Q: What surface of the damage-inducible protein DinB, from Sphingobacteriaceae, does this minibinder cover?

Target: MKSHFIDLFNYDYWANCLIQQSIDEKPILNPKIENLFSHLLSAQKIWLNRCINKFEKIELWETKSQLKDMMDKNHQDWIKFLNEIKEEDLEKLIHYQNTKGKTFQLALNNILTHLINHNTYHRGQIVQLLKSDRENLPATDYFLWVIKNADN

Starting binder: MSVKDFLSEEQYEELKSMAGGNAEKIFTEAEKVLEQMGDKAEPFMKEFYRFYKRYYEENGGKVTLQEAFKLLQDVKSMVEDKEYLEENQ

Modelled complex:
């Protein structure tokens, strides 16, 4: 299971890179595109901090360059974390507080699954918003990444 | 409420300069939105300035009146969505 999550997080990074490249390619008037991308990257950082019991205020203000740097660092930090855990850690409960101070607990495997689904959901929203500004939309389906890697 | 209330003097003059001949119409429309925003007025105005400036710089120094009005509405909507997105991370 651990290796499968590492594969999924590598897919997630590949898909996010395609989104980031499309955002950087041309001027974008619609602020919701970058707001959603910032949101999915912030969620990655927030959930990792919860898993390692780190409290950190996430930066509210992002430029395109800052978003790319955050994307890259989030991935590096997540892969490092996933390499360091053991298989049995996937079933362990993570205790955390939400932004309103309410306490929760969630198994690590559910946190990892949530992040993959959450980012896929928001990438879909971003692609729909890009549709009015792009001749070529980024194609981020998981199957495309699998096919691309199989050809190597 | 006025655009000046939420931007630094430097930001205000910069936005006015970038807007050029459209500045009065843009600021009048922005002030209508500010009256609707309540405690979200400051984040609205700061985000509008940020995205207007970036688009101006990336689009060859050009923002049409229609683009500015669309940006006002899209920033308003984005700011109104903030609490939902914070609760759904």

A: The binder's third and fourth helices cover the target's loop around Leu29, the helix beginning at Pro31, and nearby Trp61. Its tail reaches target His114 and His118. All structures and binding effects here are computed predictions, not measurements.

Q: The first candidate is Arg50Tyr + Glu67Ile. Binder Arg50, in the third helix, rests on target Trp61, and Glu67, in the fourth, on Leu29. Is it a better binder than the start?

A: No, it is predicted to be poorer. Tyr50 only grazes target Glu34, Thr63 and Lys64, and Ile67 finds no steady partner. Either loss could be responsible.

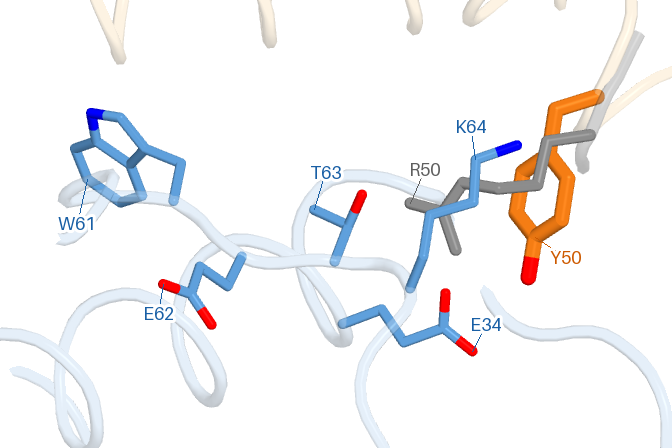
Arg50Tyr near target Glu34, Trp61, Thr63 and Lys64, with the old side chain gray, the new one orange and target residues blue. Only one of the repeated predictions is pictured each time, with dashes for its possible hydrogen bonds; only those that persist from model to model count as bonds in the text.

Q: Glu83, in the binder's fourth helix, has no steady target contact. Would Glu83Arg beat the start?

A: Probably not; it would fall short. Arg83 hydrogen-bonds to target Gln125, but the binder shifts, losing its Asp81 salt bridge to Lys32 and its Leu85 packing on Leu36 and His39. The new bond seems a poor trade.

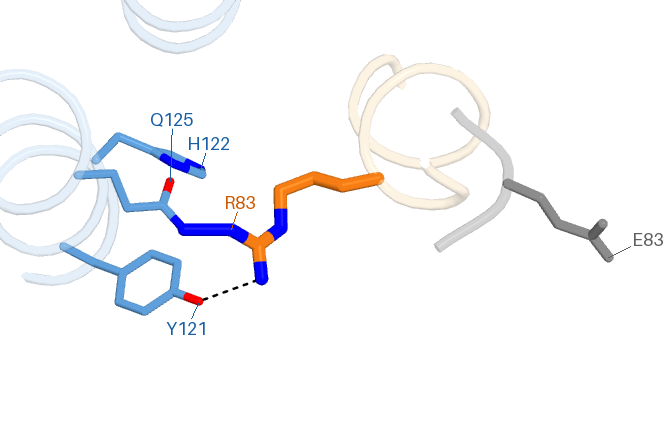
Glu83Arg near target Tyr121, His122 and Gln125, with the old binder laid onto the new pose.

Q: Leu71, in the same helix, lies against target Leu29 and Pro31. Does Leu71Trp compromise binding?

A: Yes, in the prediction it does. Tryptophan loses Pro31 and only brushes Leu29, suggesting that its broad ring fits this nonpolar patch less well than leucine.

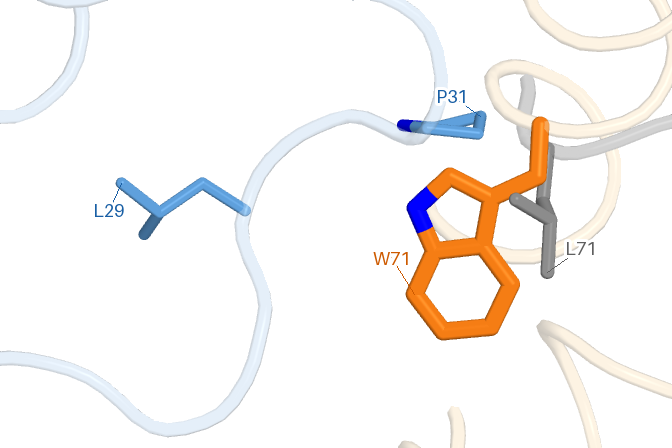
Leu71Trp beside target Leu29 and Pro31.

Q: Further along, binder Met78 sits on target Pro31 and Asn35. What does Met78Ile do to affinity?

A: It reduces predicted affinity. Isoleucine keeps both partners and adds Lys32, but binder Leu71 loses Leu29 and Leu85 loses Leu36. Methionine's flexible, unbranched chain may let its neighbours settle better.

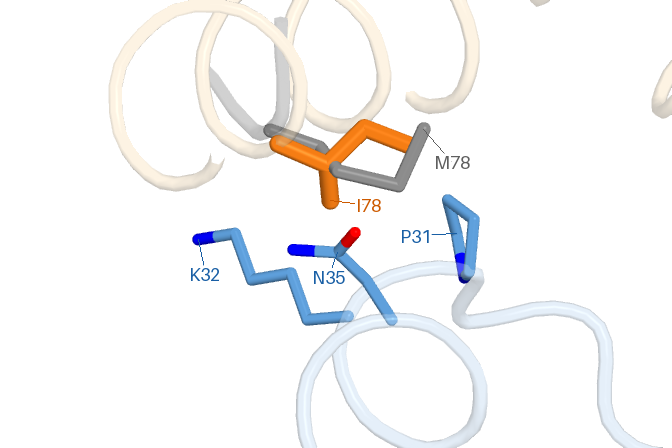
Met78Ile beside target Pro31, Lys32 and Asn35.

Q: Arg54Val + Met78Leu changes that methionine and the third helix's Arg54, which salt-bridges target Glu34 and hydrogen-bonds to Ile28's backbone. Is it affinity-enhancing, reducing or neutral?

A: Strongly affinity-reducing, as modelled. Leu78 keeps Pro31 and Asn35, while Val54 just skims Glu62. Valine cannot make arginine's polar bonds, a plausible cost, though leucine may contribute.

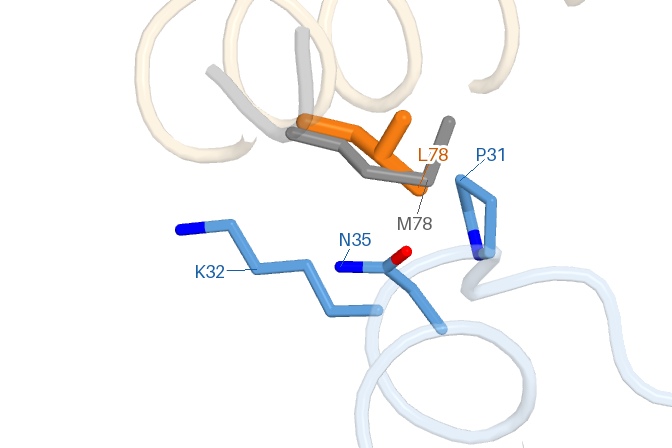
Met78Leu beside target Pro31, Lys32 and Asn35.

Q: In the fourth helix, Asp74 touches target Pro31 and Glu87 salt-bridges target Lys100. Is Asp74Ala + Glu87Gln a better binder than the start?

A: Yes, it is predicted to be better and becomes the best design so far. Ala74 only grazes Asn30, Pro31 and Lys32, and Gln87 hardly reaches Lys100. These contacts don't explain the gain. Removing negative charge might help, but neither change is isolated.

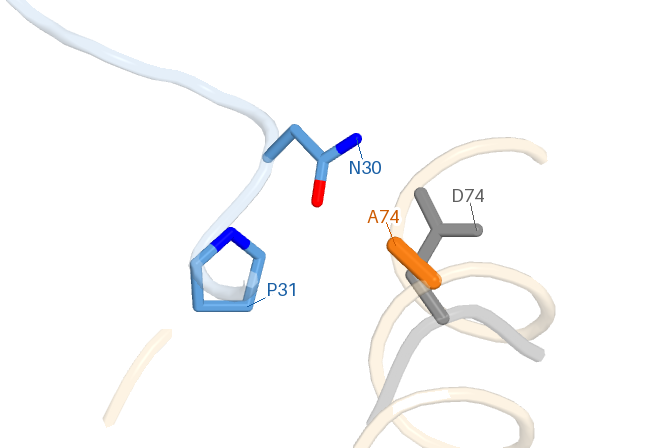
Asp74Ala beside target Asn30 and Pro31.

Q: Next is Tyr55Phe + Ala74Asp + Lys82Arg. Binder Tyr55 covers target Pro27, Ile28 and Leu29, Ala74 skims the Pro31 area, and Lys82, in the fourth helix, brushes Trp61. Would this beat the best design so far?

A: Most likely, yes, and all three changes carry forward. Phe55 covers the same loop and Asp74 returns to Pro31. Arg82 hydrogen-bonds to Asn35 and lies against it and Trp61, while binder Arg50 gains a salt bridge to Glu34. Arginine's flat, hydrogen-bonding tip suits an amide beside an aromatic ring, though the credit cannot be divided.

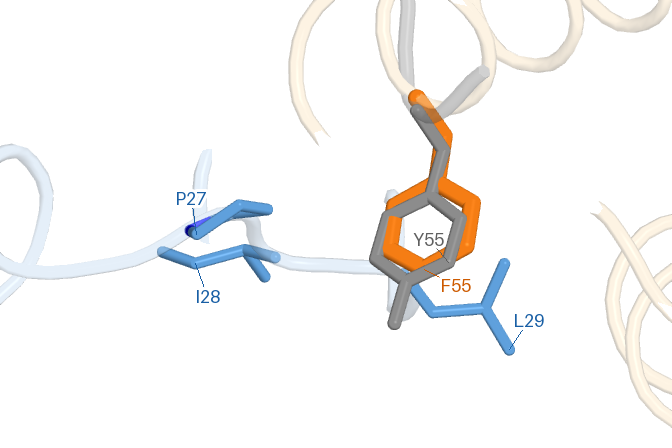
Tyr55Phe beside target Pro27, Ile28 and Leu29.

Q: Binder Met78 still rests on target Pro31 and Asn35. Does Met78Asn compromise binding?

A: Yes, severely, by prediction. Asn78 keeps those partners, touches Lys32 and hydrogen-bonds to Asn35, but binder Val75 loses Pro31 and Arg82 loses its packing on Asn35. A short polar group apparently cannot replace methionine's long nonpolar chain.

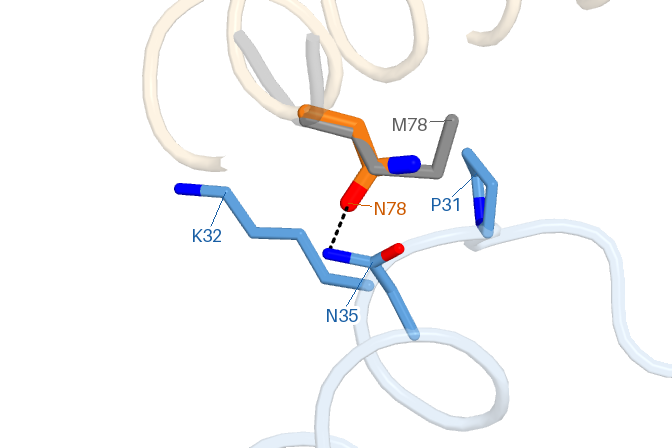
Met78Asn beside target Pro31, Lys32 and Asn35.

Q: Val75, in the binder's fourth helix, also touches target Pro31. What does Val75Thr do to affinity?

A: It leaves predicted affinity about the same, and valine stays. The similarly shaped threonine only just meets Pro31, so this contact seems to matter little.

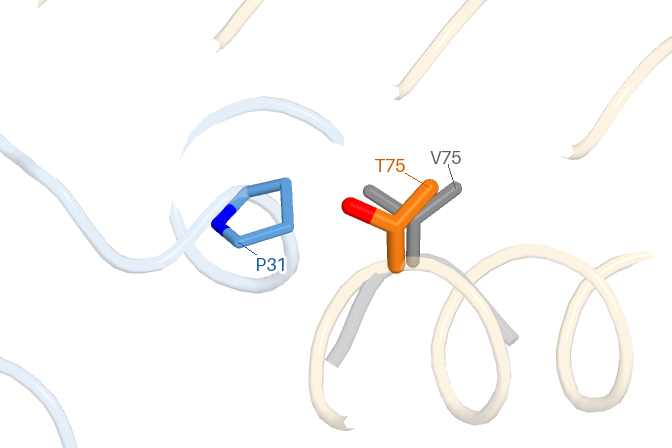
Val75Thr beside target Pro31.

Q: How would you classify Met78Glu + Arg82Glu? Binder Met78 lies on target Pro31 and Asn35, and Arg82 engages Asn35 and Trp61.

A: Strongly affinity-reducing in the models. Glu78 gains a salt bridge to Lys32 but leaves Pro31, and Glu82 has no steady partner. The bridge probably cannot repay the lost packing, and the new charges may repel nearby binder acids.

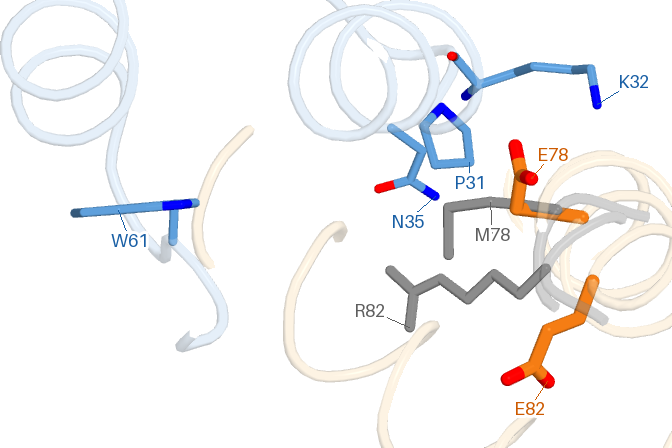
Met78Glu + Arg82Glu near target Pro31, Lys32, Asn35 and Trp61.

Q: Binder Lys70, in the fourth helix, grazes target Leu29, Asp74 touches Pro31, and terminal Gln89 makes backbone hydrogen bonds to Trp47 and His114. Is Lys70Val + Asp74Lys + Gln89Val better than the best design so far?

A: No, it is predicted to be much poorer. Val70 meets Leu29, Lys74 meets Asn30 and Pro31, and Val89 meets Ala43 and Ile46. However, the tail's bonds to Trp47, His114 and His118 disappear. That lost anchoring may be the cost, as may placing lysine near target Lys32.

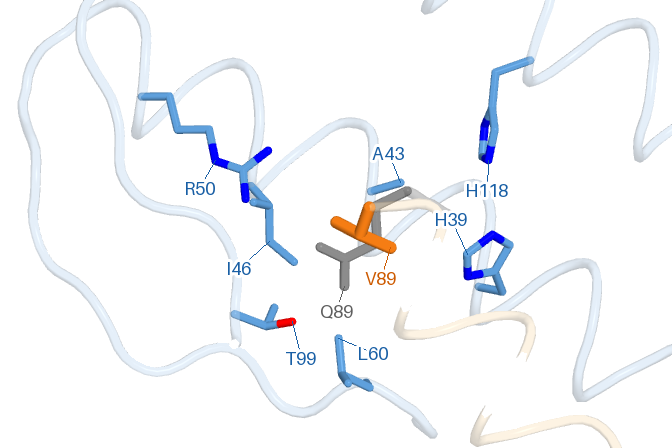
Gln89Val near target His39, Ala43, Ile46 and His118.

Q: Binder Arg54 now salt-bridges target Glu34 and touches Lys64, Asp74 meets Pro31, and Arg82 holds Asn35 and Trp61. Would Arg54Gln + Asp74Asn + Arg82Pro beat the best design so far?

A: Probably not; it would fall far short. Gln54 hydrogen-bonds to Glu34 and Asn74 to Leu29's backbone, but Pro82 has no steady contact. The binder shifts, and its Leu85 leaves Leu36 and His39. Proline disrupts helices, making it the main suspect.

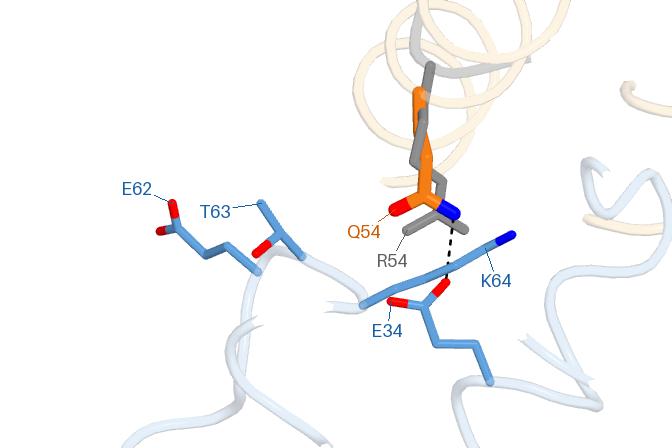
Arg54Gln near target Glu34, Glu62, Thr63 and Lys64.

Q: Does Leu71Met + Arg82Trp compromise binding? Binder Leu71 spans target Leu29 and Pro31, and Arg82 spans Asn35 and Trp61.

A: Yes, it is expected to. Met71 only brushes Leu29, and Trp82 only brushes Asn35, without the hydrogen bond. Both appear to fit less well despite being hydrophobic.

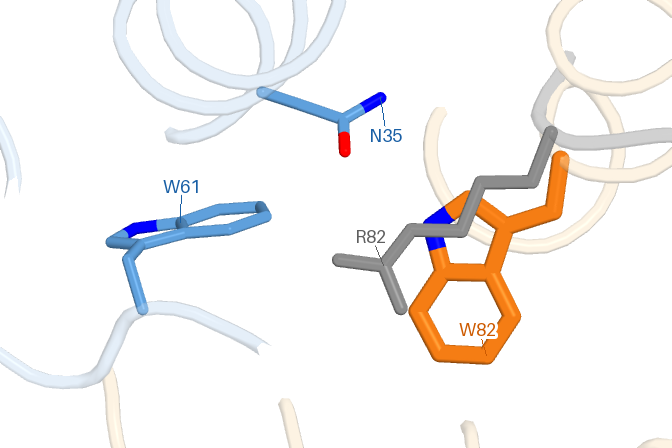
Arg82Trp near target Asn35 and Trp61.

Q: What does Arg54Gln alone do to affinity, given the arginine's salt bridge to target Glu34 and contact with Lys64?

A: It raises predicted affinity and becomes the best design so far. Gln54 hydrogen-bonds to Glu34 and still touches Lys64, while binder Asn59 gains Pro27. A neutral amide may suit a spot between opposite charges, keeping the bond without repelling lysine. The earlier triple's drop therefore points to its changes at 74 or 82.

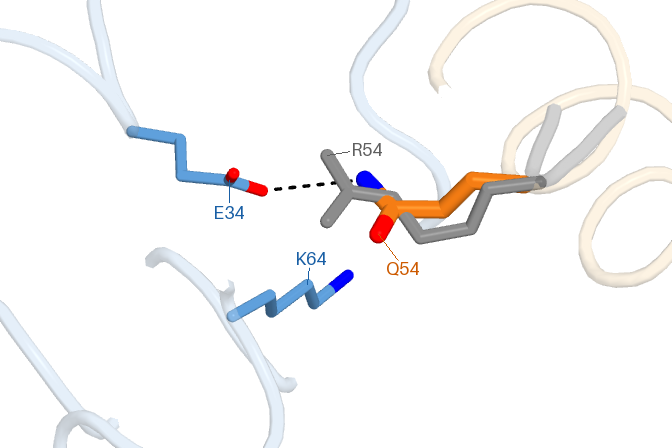
Arg54Gln beside target Glu34 and Lys64.

Q: Leu71Phe + Arg82Gln again replaces the leucine on target Leu29 and Pro31 and the arginine on Asn35 and Trp61. Is it enhancing, reducing or neutral?

A: Affinity-reducing, as computed. Gln82 keeps the Asn35 hydrogen bond and Trp61 contact but no longer packs against Asn35. Phe71 keeps only Leu29. Tryptophan and methionine there also lose Pro31, suggesting that leucine's shape matters, though Gln82 may share the cost.

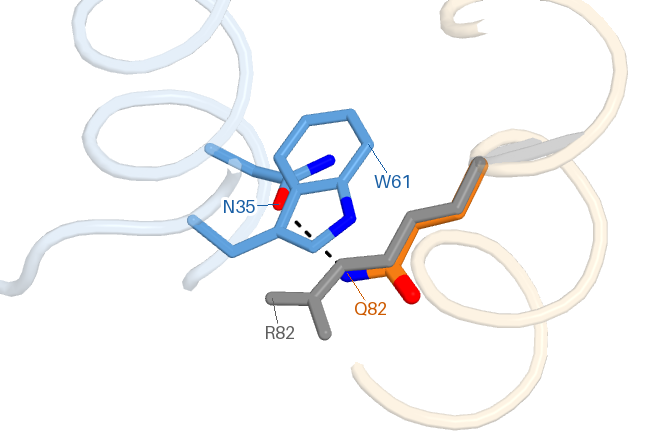
Arg82Gln beside target Asn35 and Trp61.

Q: Binder Phe55 covers target Pro27, Ile28 and Leu29. Is the Phe55Tyr version a better binder?

A: No, they are predicted to be on par, and phenylalanine stays. Tyrosine covers the same residues, so the hydroxyl seems unimportant. This hints that Tyr55Phe contributes little to its earlier triple.

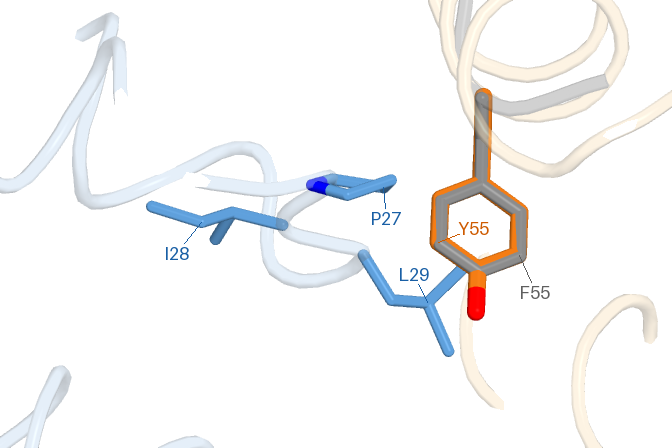
Phe55Tyr beside target Pro27, Ile28 and Leu29.

Q: Which design is best overall?

A: The one carrying Arg54Gln + Tyr55Phe + Lys82Arg + Glu87Gln. It has a confidently modelled interface and is predicted to bind far better than the start.

Final binder: MSVKDFLSEEQYEELKSMAGGNAEKIFTEAEKVLEQMGDKAEPFMKEFYRFYKQFYEENGGKVTLQEAFKLLQDVKSMVEDREYLEQNQ

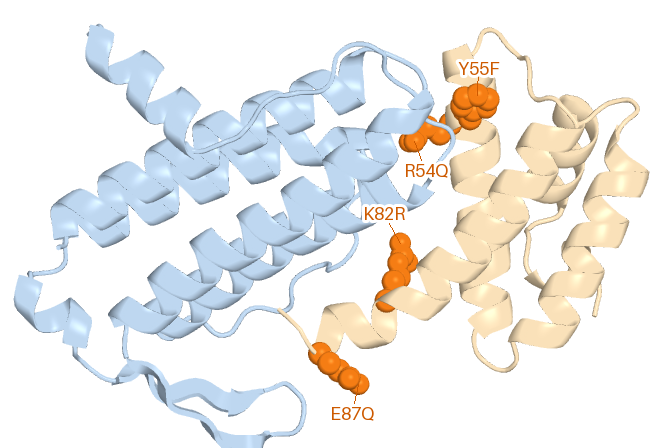
The final complex, with the target pale blue, the binder pale orange and side chains that differ from the start as orange spheres.

Q: What does this target want from a binder?

A: The predictions favor nonpolar cover from target Pro27 to Pro31: phenylalanine or tyrosine at binder position 55, leucine at 71 and methionine at 78. Around that, they favor glutamine at 54 between target Glu34 and Lys64, and arginine at 82 against Asn35 and Trp61.

The best design also keeps binder Arg50 paired with Glu34, Asp81 with Lys32, Leu85 against Leu36 and His39, and the tail's backbone bonded to Trp47, His114 and His118. Binder position 75 tolerates threonine, and the Lys100 salt bridge appears dispensable.

The predictions argue against bulkier residues at binder position 71, branched or polar replacements at 78, proline within the fourth helix, and new polar bonds gained at the expense of existing packing.